Side-chain swaps in a nanobody against a Rhodospirillales DUF3572 family protein

Target, a DUF3572 family protein (possibly one domain of it): MPPKIPKLGREGAETLALHAVSVIVADDELLTQFMSFTGSGADELRTRITDPDFLGAVLDFVLESDITVEKVAQAAGVALETILIARSQLPGMQVDWTP

Starting nanobody: AVQLQASGGGFVQPGGSLRLSCAASGFPFLLRVLGWFRQAPGKEREFVSAIRVIKGTTYYADSVKGRFTISRDNSKNTVYLQMNSLRAEDTATYYCARLYQRGFRPTDRPSDDNVWGQGTQVTVSS

Structure prediction before any mutation:
């Protein structure tokens, strides 16, 4: 039975988002796609990694792509759904669509 | 490859019921929003219902609220649309879709960015 997803607080979500940053920075194609997605420059990745709103945007980018979300989950050693849970712990999430 | 296989359409009299199924493969099912759109002849494709798979949160167009129920079975990677109290205006081709999401928020309008399944015909005739 695979391990259960650990409880994830704000700090754990920020840590996971930093893993995502590492994956993006290491892959020129992902970095280019991320900058297009967010309108951000490469310098913002280095200077805003402590900004929870920015880290939320990083996870938004990751979650949009099946390939990227799988890559980040593998790099961080977590289940895929943990990335979605992490996004929900960071600010700037649009709650919805739900009335 | 991402695939969405819709089934369960057919002919039914007004007031009747049908259940549509959408079997999904090729993507992380739990992370996505799946749903149904429909298109009557000569009309644009319109939103019917959607479900956020991980939590089971459901969304409905006003025209179907109270009559249609969307659900999912995570063990089969399948989404269902139970259509009750059917009316002639429900006659359409029904399309299963993976809704485009920017981040966490999906869109309820037809988009080339959605992943579309093949349609299944629902005909409600008095």
């Amino acid at each position: 039975m695979p391990p259960k997803i650990p409880k994830l607080g704000r700090e754990g979500a920020e840590t996971l988002a930093l893993h995502a940053v590492s994956v993006i920075v290491a892959d020129d194609e992902l970095l280019t796609q991320f900058m297009s997605f967010t309108g951000s420059g490469a310098d913002e990745l280095r200077t805003r990694i402590t900004d929870p709103d920015f880290l939320g945007a990083v996870l938004d980018f990751v979650l949009e792509s099946d390939i990227t979300v799988e890559k980040v989950a593998q790099a961080a050693g977590v289940a895929l759904e943990t990335i979605l849970i992490a996004r929900s712990q960071l600010p700037g999430m649009q709650v919805d669509w739900t009335p | 490859a991402v695939q969405l296989q819709a089934s369960g359409g057919g002919f039914v009299q007004p007031g009747g019921s049908l259940r549509l199924s959408c079997a999904a493969s090729g993507f992380p099912f739990l992370l996505r929003v799946l749903g149904w759109f429909r298109q009557a002849p000569g009309k644009e494709r319109e939103f019917v219902s959607a479900i956020r798979v991980i939590k089971g949160t459901t969304y409905y167009a006003d025209s179907v609220k109270g009559r249609f129920t969307i659900s999912r079975d995570n063990s089969k990677n399948t989404v269902y649309l139970q259509m009750n109290s059917l009316r002639a205006e429900d006659t359409a081709t029904y399309y299963c879709a993976r809704l485009y999401q920017r981040g966490f928020r999906p869109t309820d309008r037809p988009s080339d960015d959605n992943v579309w399944g093949q349609g299944t015909q629902v005909t409600v005739s008095s």

The site has a helical part and an extended tail. On the target's helices, hydrophobic Val69, Leu80 and Leu84 lie among acidic Glu64, Asp66 and Glu81, and all three of the nanobody's binding loops (CDR1, CDR2 and CDR3) reach this surface. In the tail, target Trp97 rests against side chains from CDR2, CDR3 and the framework.

All structures and binding changes here are computed, not measured in the lab. Numbering is sequential along each chain and follows no antibody scheme. Every swap is made in the nanobody and compared with the reference, the best design so far, which at first is the starting sequence.

1. Leucine 30 to histidine, in CDR1, is predicted to be tolerated. The leucine only grazes target Glu81, whereas the histidine ring lies against it. Elsewhere, binder Asp108 loses contact with target Trp97. The closer fit brings no net gain, and the reference stays.

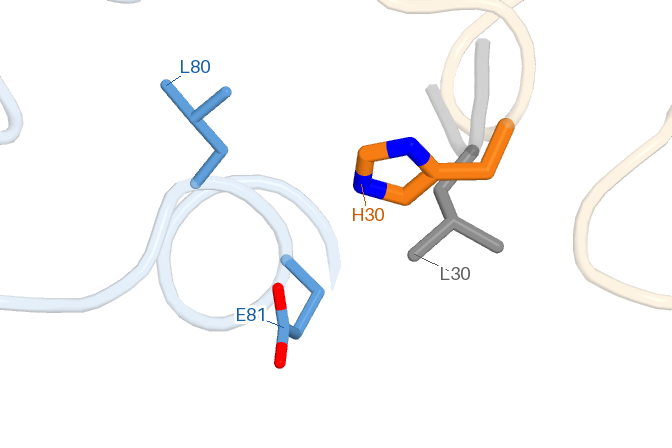
Leucine 30 to histidine, with the old side chain in gray, the new one in orange, and target Leu80 and Glu81 in blue. In every panel, a dashed line is a polar contact in that particular model; a bond that most other predictions lack is treated as absent in the text.

2. Arginine 52 to asparagine, in CDR2, comes out behind in the prediction. Arg52 has no consistent target contact, and the variant cannot be placed reliably on the target, so the contacts do not explain the loss.

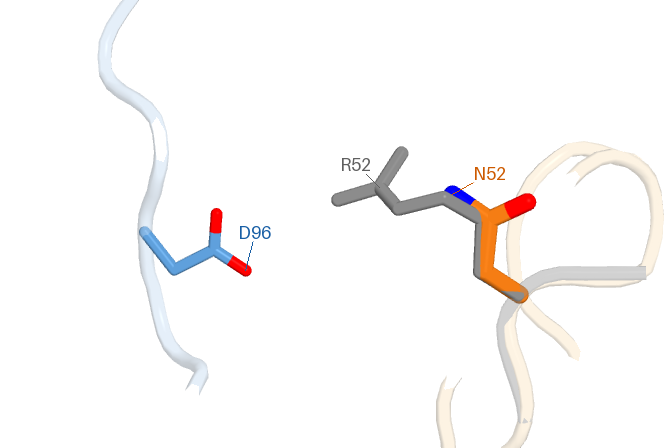
Arginine 52 to asparagine, overlaid on the reference pose, with target Asp96.

3. Proline 28 to alanine, in CDR1, is predicted to be damaging. The proline sits against target Asp66 and Leu80; with alanine, the binding arrangement is uncertain. Proline both offers a nonpolar ring and restricts the backbone, and either property may help seat this loop.

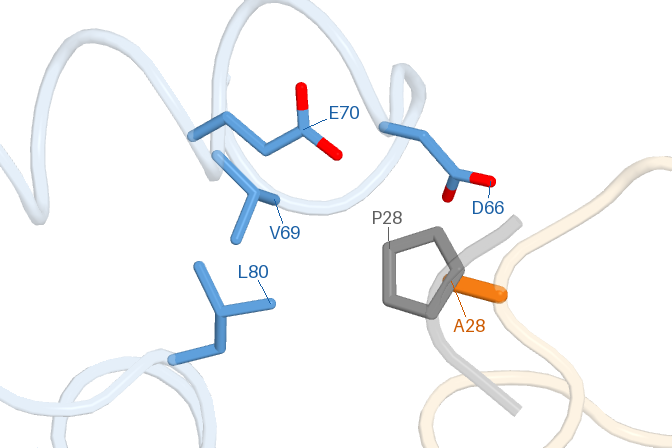
Proline 28 to alanine, with target Asp66, Val69, Glu70 and Leu80.

4. Arginine 32 to aspartate, in CDR1, comes out behind in the prediction. Arg32 forms a salt bridge with target Asp66 and a hydrogen bond to the backbone of target Leu63. The variant gives no dependable structure, but a short acidic side chain would probably lose both interactions and repel Asp66.

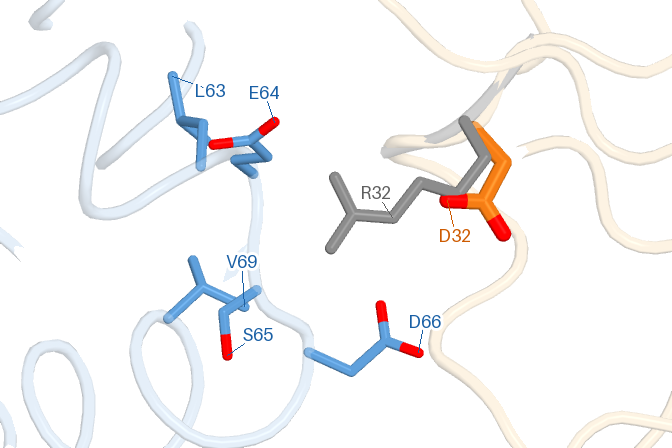
Arginine 32 to aspartate, overlaid on the reference pose, with target Leu63 to Asp66 and Val69.

5. Swapping arginine 32 to tyrosine is predicted to be damaging. Tyrosine can donate a hydrogen bond but has no positive charge to pair with target Asp66. That is a plausible cause, although the modelled complex is too uncertain to show the new contacts.

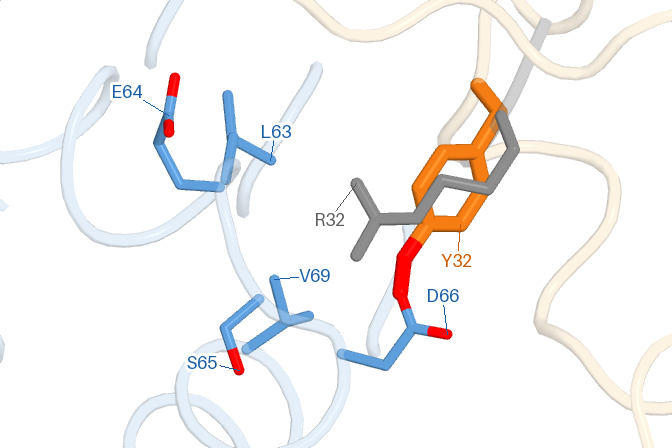
Arginine 32 to tyrosine, with target Leu63 to Asp66 and Val69.

6. Phenylalanine 27 to arginine, in CDR1, falls behind in the prediction. Phe27 only brushes target Asp66, and the variant has no well-defined placement. The ring may matter more for supporting the loop than for touching the target, and a positive charge near an acidic patch does not automatically help.

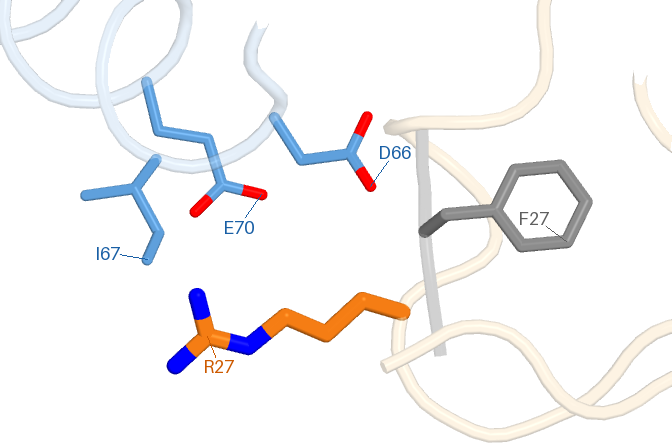
Phenylalanine 27 to arginine, overlaid on the reference pose, with target Asp66, Ile67 and Glu70.

7. Arginine 32 to tryptophan is predicted to be damaging, and leaves the binding geometry unresolved. Like tyrosine, tryptophan offers bulk and a hydrogen-bond donor without charge. Together with the aspartate result, this suggests that target Leu63 and Asp66 suit arginine's flexible reach and positive tip.

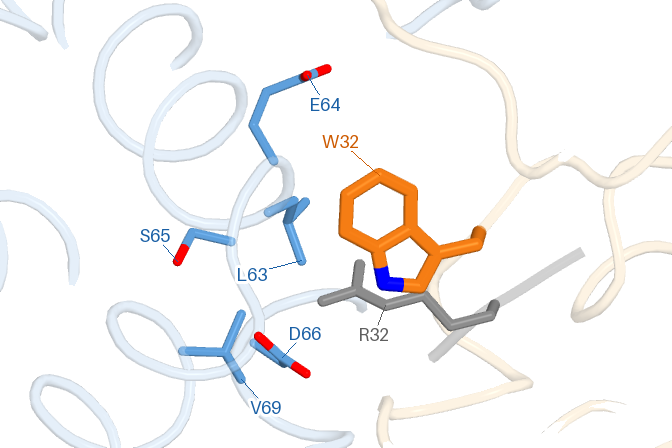
Arginine 32 to tryptophan, with target Leu63 to Asp66 and Val69.

8. Tyrosine 59 to isoleucine, in CDR2, comes out level in the prediction. Either side chain lies against target Trp97. Binder Val33 gains contact with that ring while binder Phe47, Leu99 and Asp108 lose it, suggesting that the tryptophan can be accommodated in more than one way. The reference keeps its tyrosine.

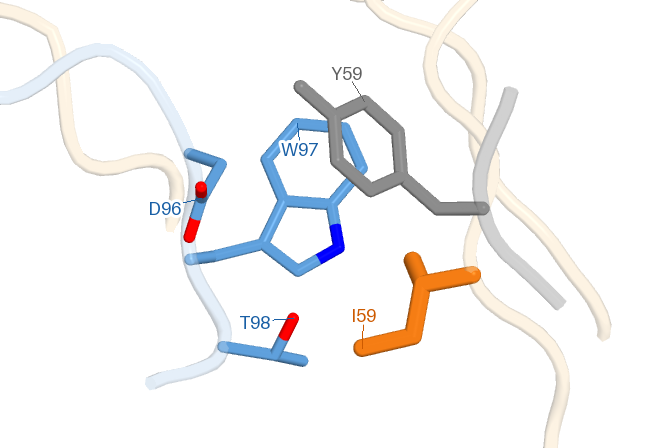
Tyrosine 59 to isoleucine, with target Asp96, Trp97 and Thr98.

9. With isoleucine 54 to tyrosine, in CDR2, the variant comes out behind in the prediction. Ile54 makes a hydrophobic contact with target Leu84. The longer, polar-tipped tyrosine may fit poorly against this helix, though there is no trustworthy pose in which to check.

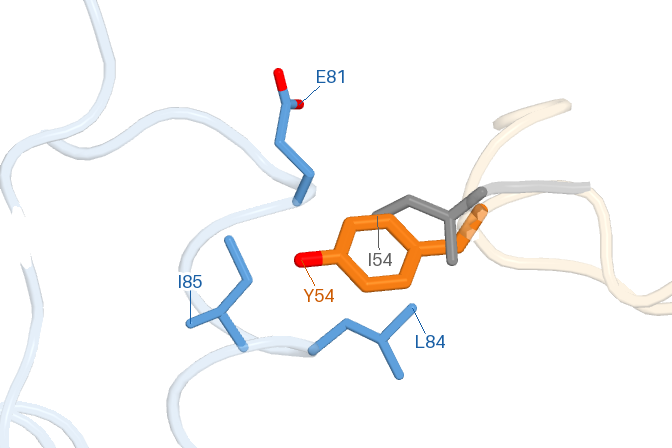
Isoleucine 54 to tyrosine, overlaid on the reference pose, with target Glu81, Leu84 and Ile85.

10. Leucine 30 to threonine is predicted to be advantageous. Where leucine hardly reaches target Glu81, threonine rests against it and forms a hydrogen bond. A hydroxyl is a natural partner for a carboxylate, and since histidine made contact without this bond and gained nothing, the bond is the likely benefit. This variant becomes the reference.

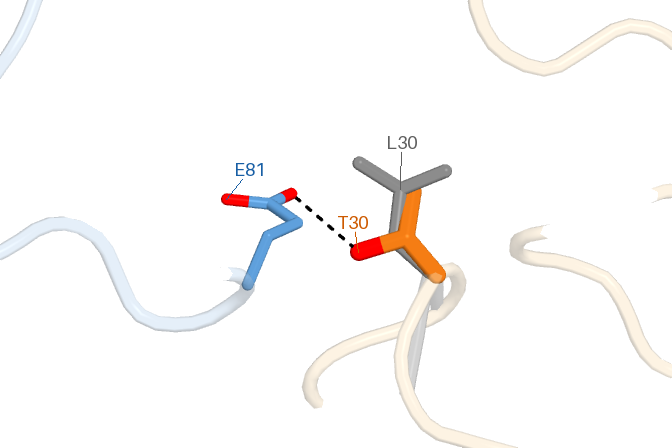
Leucine 30 to threonine, with target Glu81.

11. Leucine 31 to tyrosine, in CDR1, is predicted to be severely damaging. Leu31 nestles among target Val69, Leu80 and Leu84, an aliphatic patch well matched to its branched, nonpolar side chain. No convincing arrangement emerges for tyrosine, which is probably too large or too polar for the space.

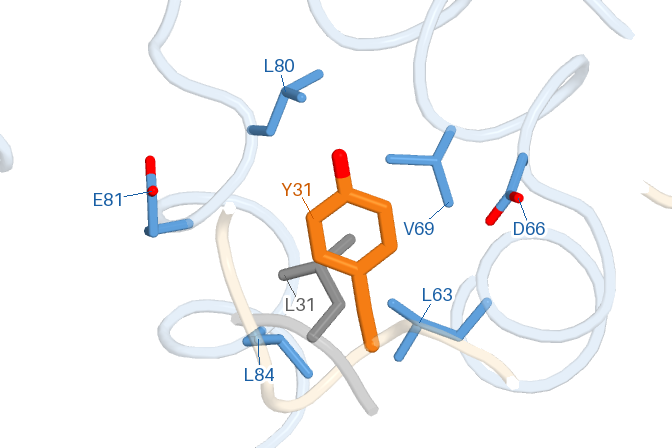
Leucine 31 to tyrosine, with target Leu63, Asp66, Val69, Leu80, Glu81 and Leu84.

12. Proline 28 to asparagine comes out behind in the prediction. In this reference the proline rests on target Asp66, while the variant's placement is unclear. A small nonpolar replacement and a polar one have now both lost ground, which points toward a role for proline's shape or rigidity.

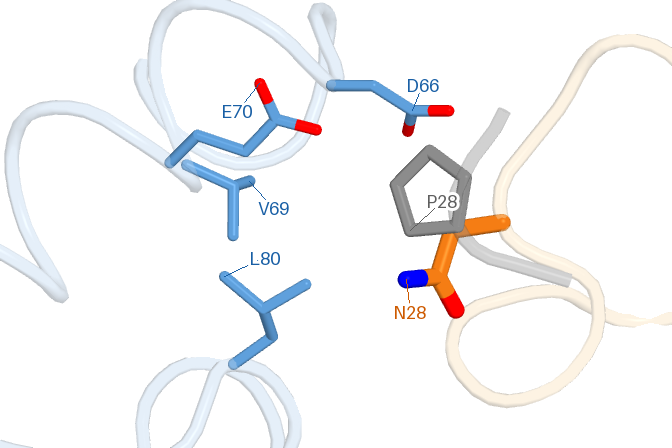
Proline 28 to asparagine, with target Asp66, Val69, Glu70 and Leu80.

13. Aspartate 108 to leucine, in CDR3, is predicted to be tolerated. Leucine keeps the contact with target Trp97, extends to target Thr98 and Pro99, and forms a backbone-to-backbone hydrogen bond with Thr98. Binder Arg109 also reaches Pro99, while binder Phe47 leaves Trp97. Broader contact need not mean better predicted binding, and the swap is not carried forward.

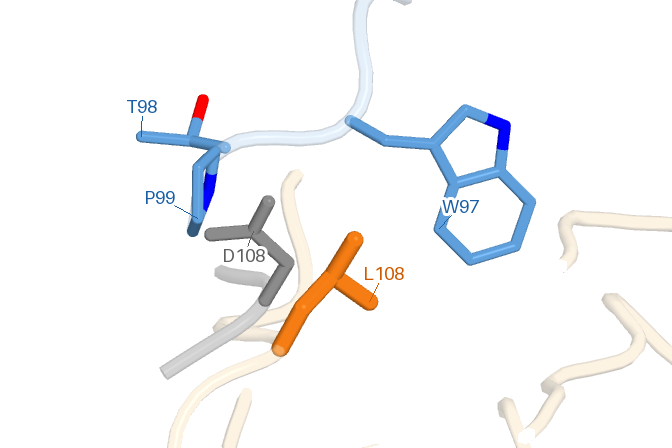
Aspartate 108 to leucine, with target Trp97, Thr98 and Pro99.

14. Proline 106 to valine, in CDR3, comes out ahead in the prediction. Both residues lie against target Trp97, but valine adds main-chain hydrogen bonds with the backbone of target Asp96 and Thr98. Proline lacks a backbone NH, whereas valine has one and favors extended conformations, so the swap probably lets CDR3 pair with the target's strand. Val106 joins Thr30 in the reference.

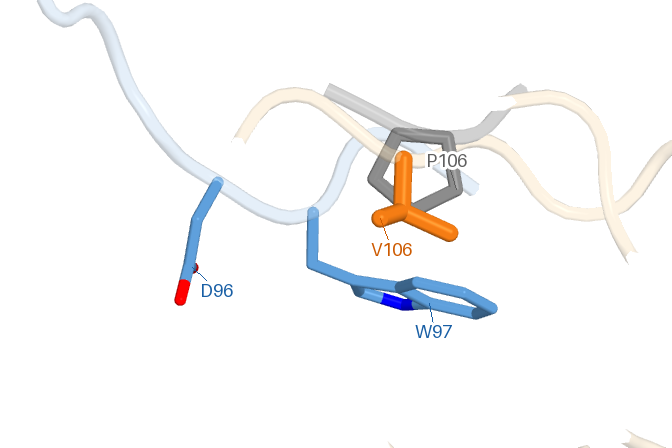
Proline 106 to valine, with target Asp96 and Trp97.

15. Lysine 55 to aspartate, in CDR2, is predicted to be advantageous. Neither residue touches the target consistently. Elsewhere, binder Arg102 gains contact with target Asp60, and binder Ala50 loses contact with target Trp97. These shifts do not clearly explain the gain, which may be indirect. The reference now also carries Asp55.

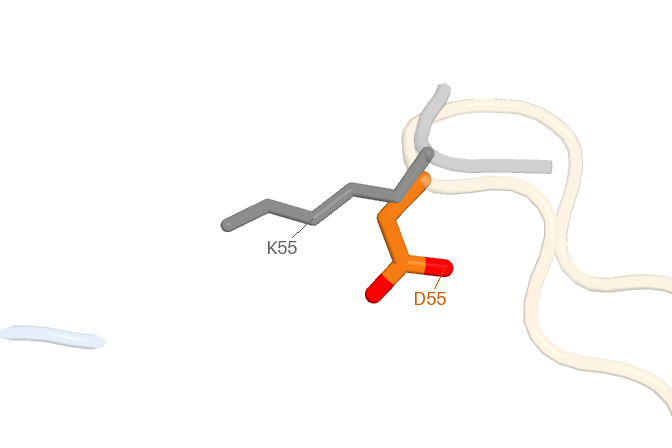
Lysine 55 to aspartate, with no target residue close enough to be drawn.

16. Arginine 32 to tyrosine, made in the updated reference, comes out far behind in the prediction. This time the contacts can be read: tyrosine touches target Asp66 and hydrogen-bonds to it, but the salt bridge and the bond to the target's Leu63 backbone are gone. Binder Arg98 also loses its salt bridge with Asp66, binder Arg102 leaves target Asp60, and binder Val106 loses its backbone bond with target Asp96. Arg32 therefore appears to help position the wider interface.

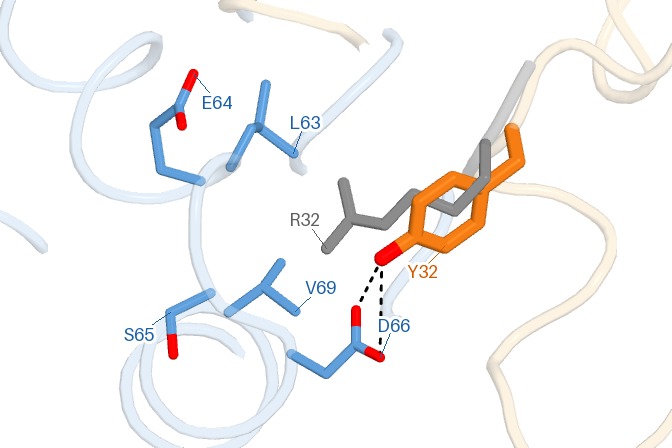
Arginine 32 to tyrosine, with target Leu63 to Asp66 and Val69.

17. Arginine 52 to leucine comes out level in the prediction and is not kept. Neither side chain has a lasting target contact. Binder Asp113 now lies near the like-charged target Asp66, and binder Leu99 loses contact with target Trp97. A positive charge at position 52 thus seems dispensable. The earlier loss with asparagine might reflect its lack of nonpolar bulk, although that swap was made in a different reference.

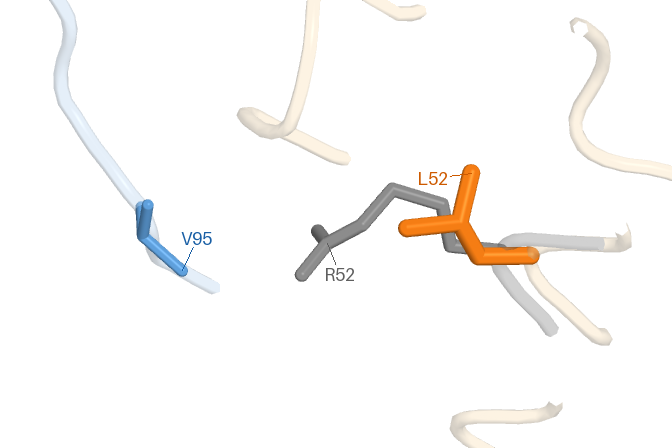
Arginine 52 to leucine, with target Val95.

18. Phenylalanine 104 to arginine, in CDR3, is predicted to be damaging. The phenyl ring lies against target Leu84, Ser88 and Met93. Arginine instead runs along target Met93, Gln94 and Val95, hydrogen-bonds to the backbone of target Gly92, and pairs its own backbone with that of target Asp96. It also comes close to the positive target Arg87. That repulsion and the lost helix contacts probably outweigh the new bonds.

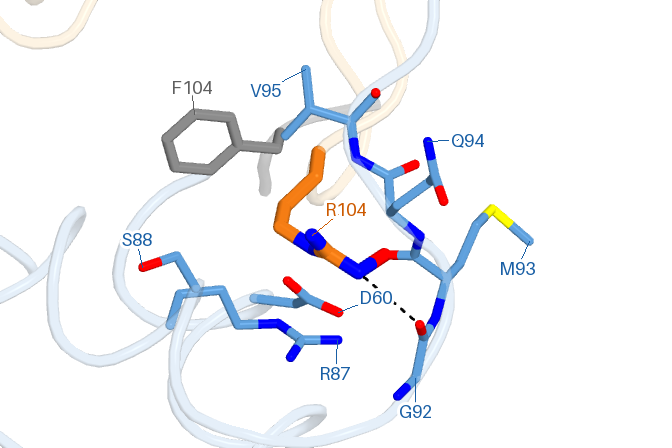
Phenylalanine 104 to arginine, with target Asp60, Arg87, Ser88 and Gly92 to Val95.

The best design overall is variant 15, which combines leucine 30 to threonine, proline 106 to valine and lysine 55 to aspartate. It comes out far ahead of the start in the prediction, and its interface is modelled with confidence.

Final nanobody: AVQLQASGGGFVQPGGSLRLSCAASGFPFTLRVLGWFRQAPGKEREFVSAIRVIDGTTYYADSVKGRFTISRDNSKNTVYLQMNSLRAEDTATYYCARLYQRGFRVTDRPSDDNVWGQGTQVTVSS

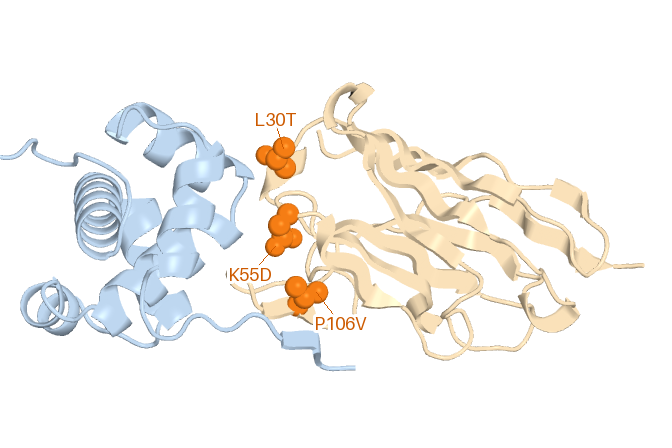
The final complex, with the target in pale blue, the nanobody in pale orange, and side chains that differ from the start as orange spheres.

On the target's helices, the predictions favor nonpolar side chains on the hydrophobic patch and polar or positive partners for the acids around it. Binder Leu31 covers target Val69, Leu80 and Leu84, with binder Ile54 and Phe104 also meeting Leu84. Binder Arg32 and Arg98 pair with target Asp66, and binder Arg102 with target Glu64, though only Arg32 is tested among these. A small hydrogen-bond donor at binder position 30 suits target Glu81, and CDR1 fares best with Phe27 and Pro28 retained.

Along the tail, the predictions favor a strand-compatible residue such as valine at binder position 106, able to bond with the backbone on either side of target Trp97. The packing around that ring is more forgiving, accepting isoleucine at binder position 59 and leucine at 108. Away from direct contact, aspartate is preferred to lysine at binder position 55, and arginine or leucine fares acceptably at 52, for reasons that remain unclear. In the binder, the predictions argue against tyrosine at 31 or 54, an acidic or aromatic residue at 32, asparagine at 52, and arginine at 27 or 104.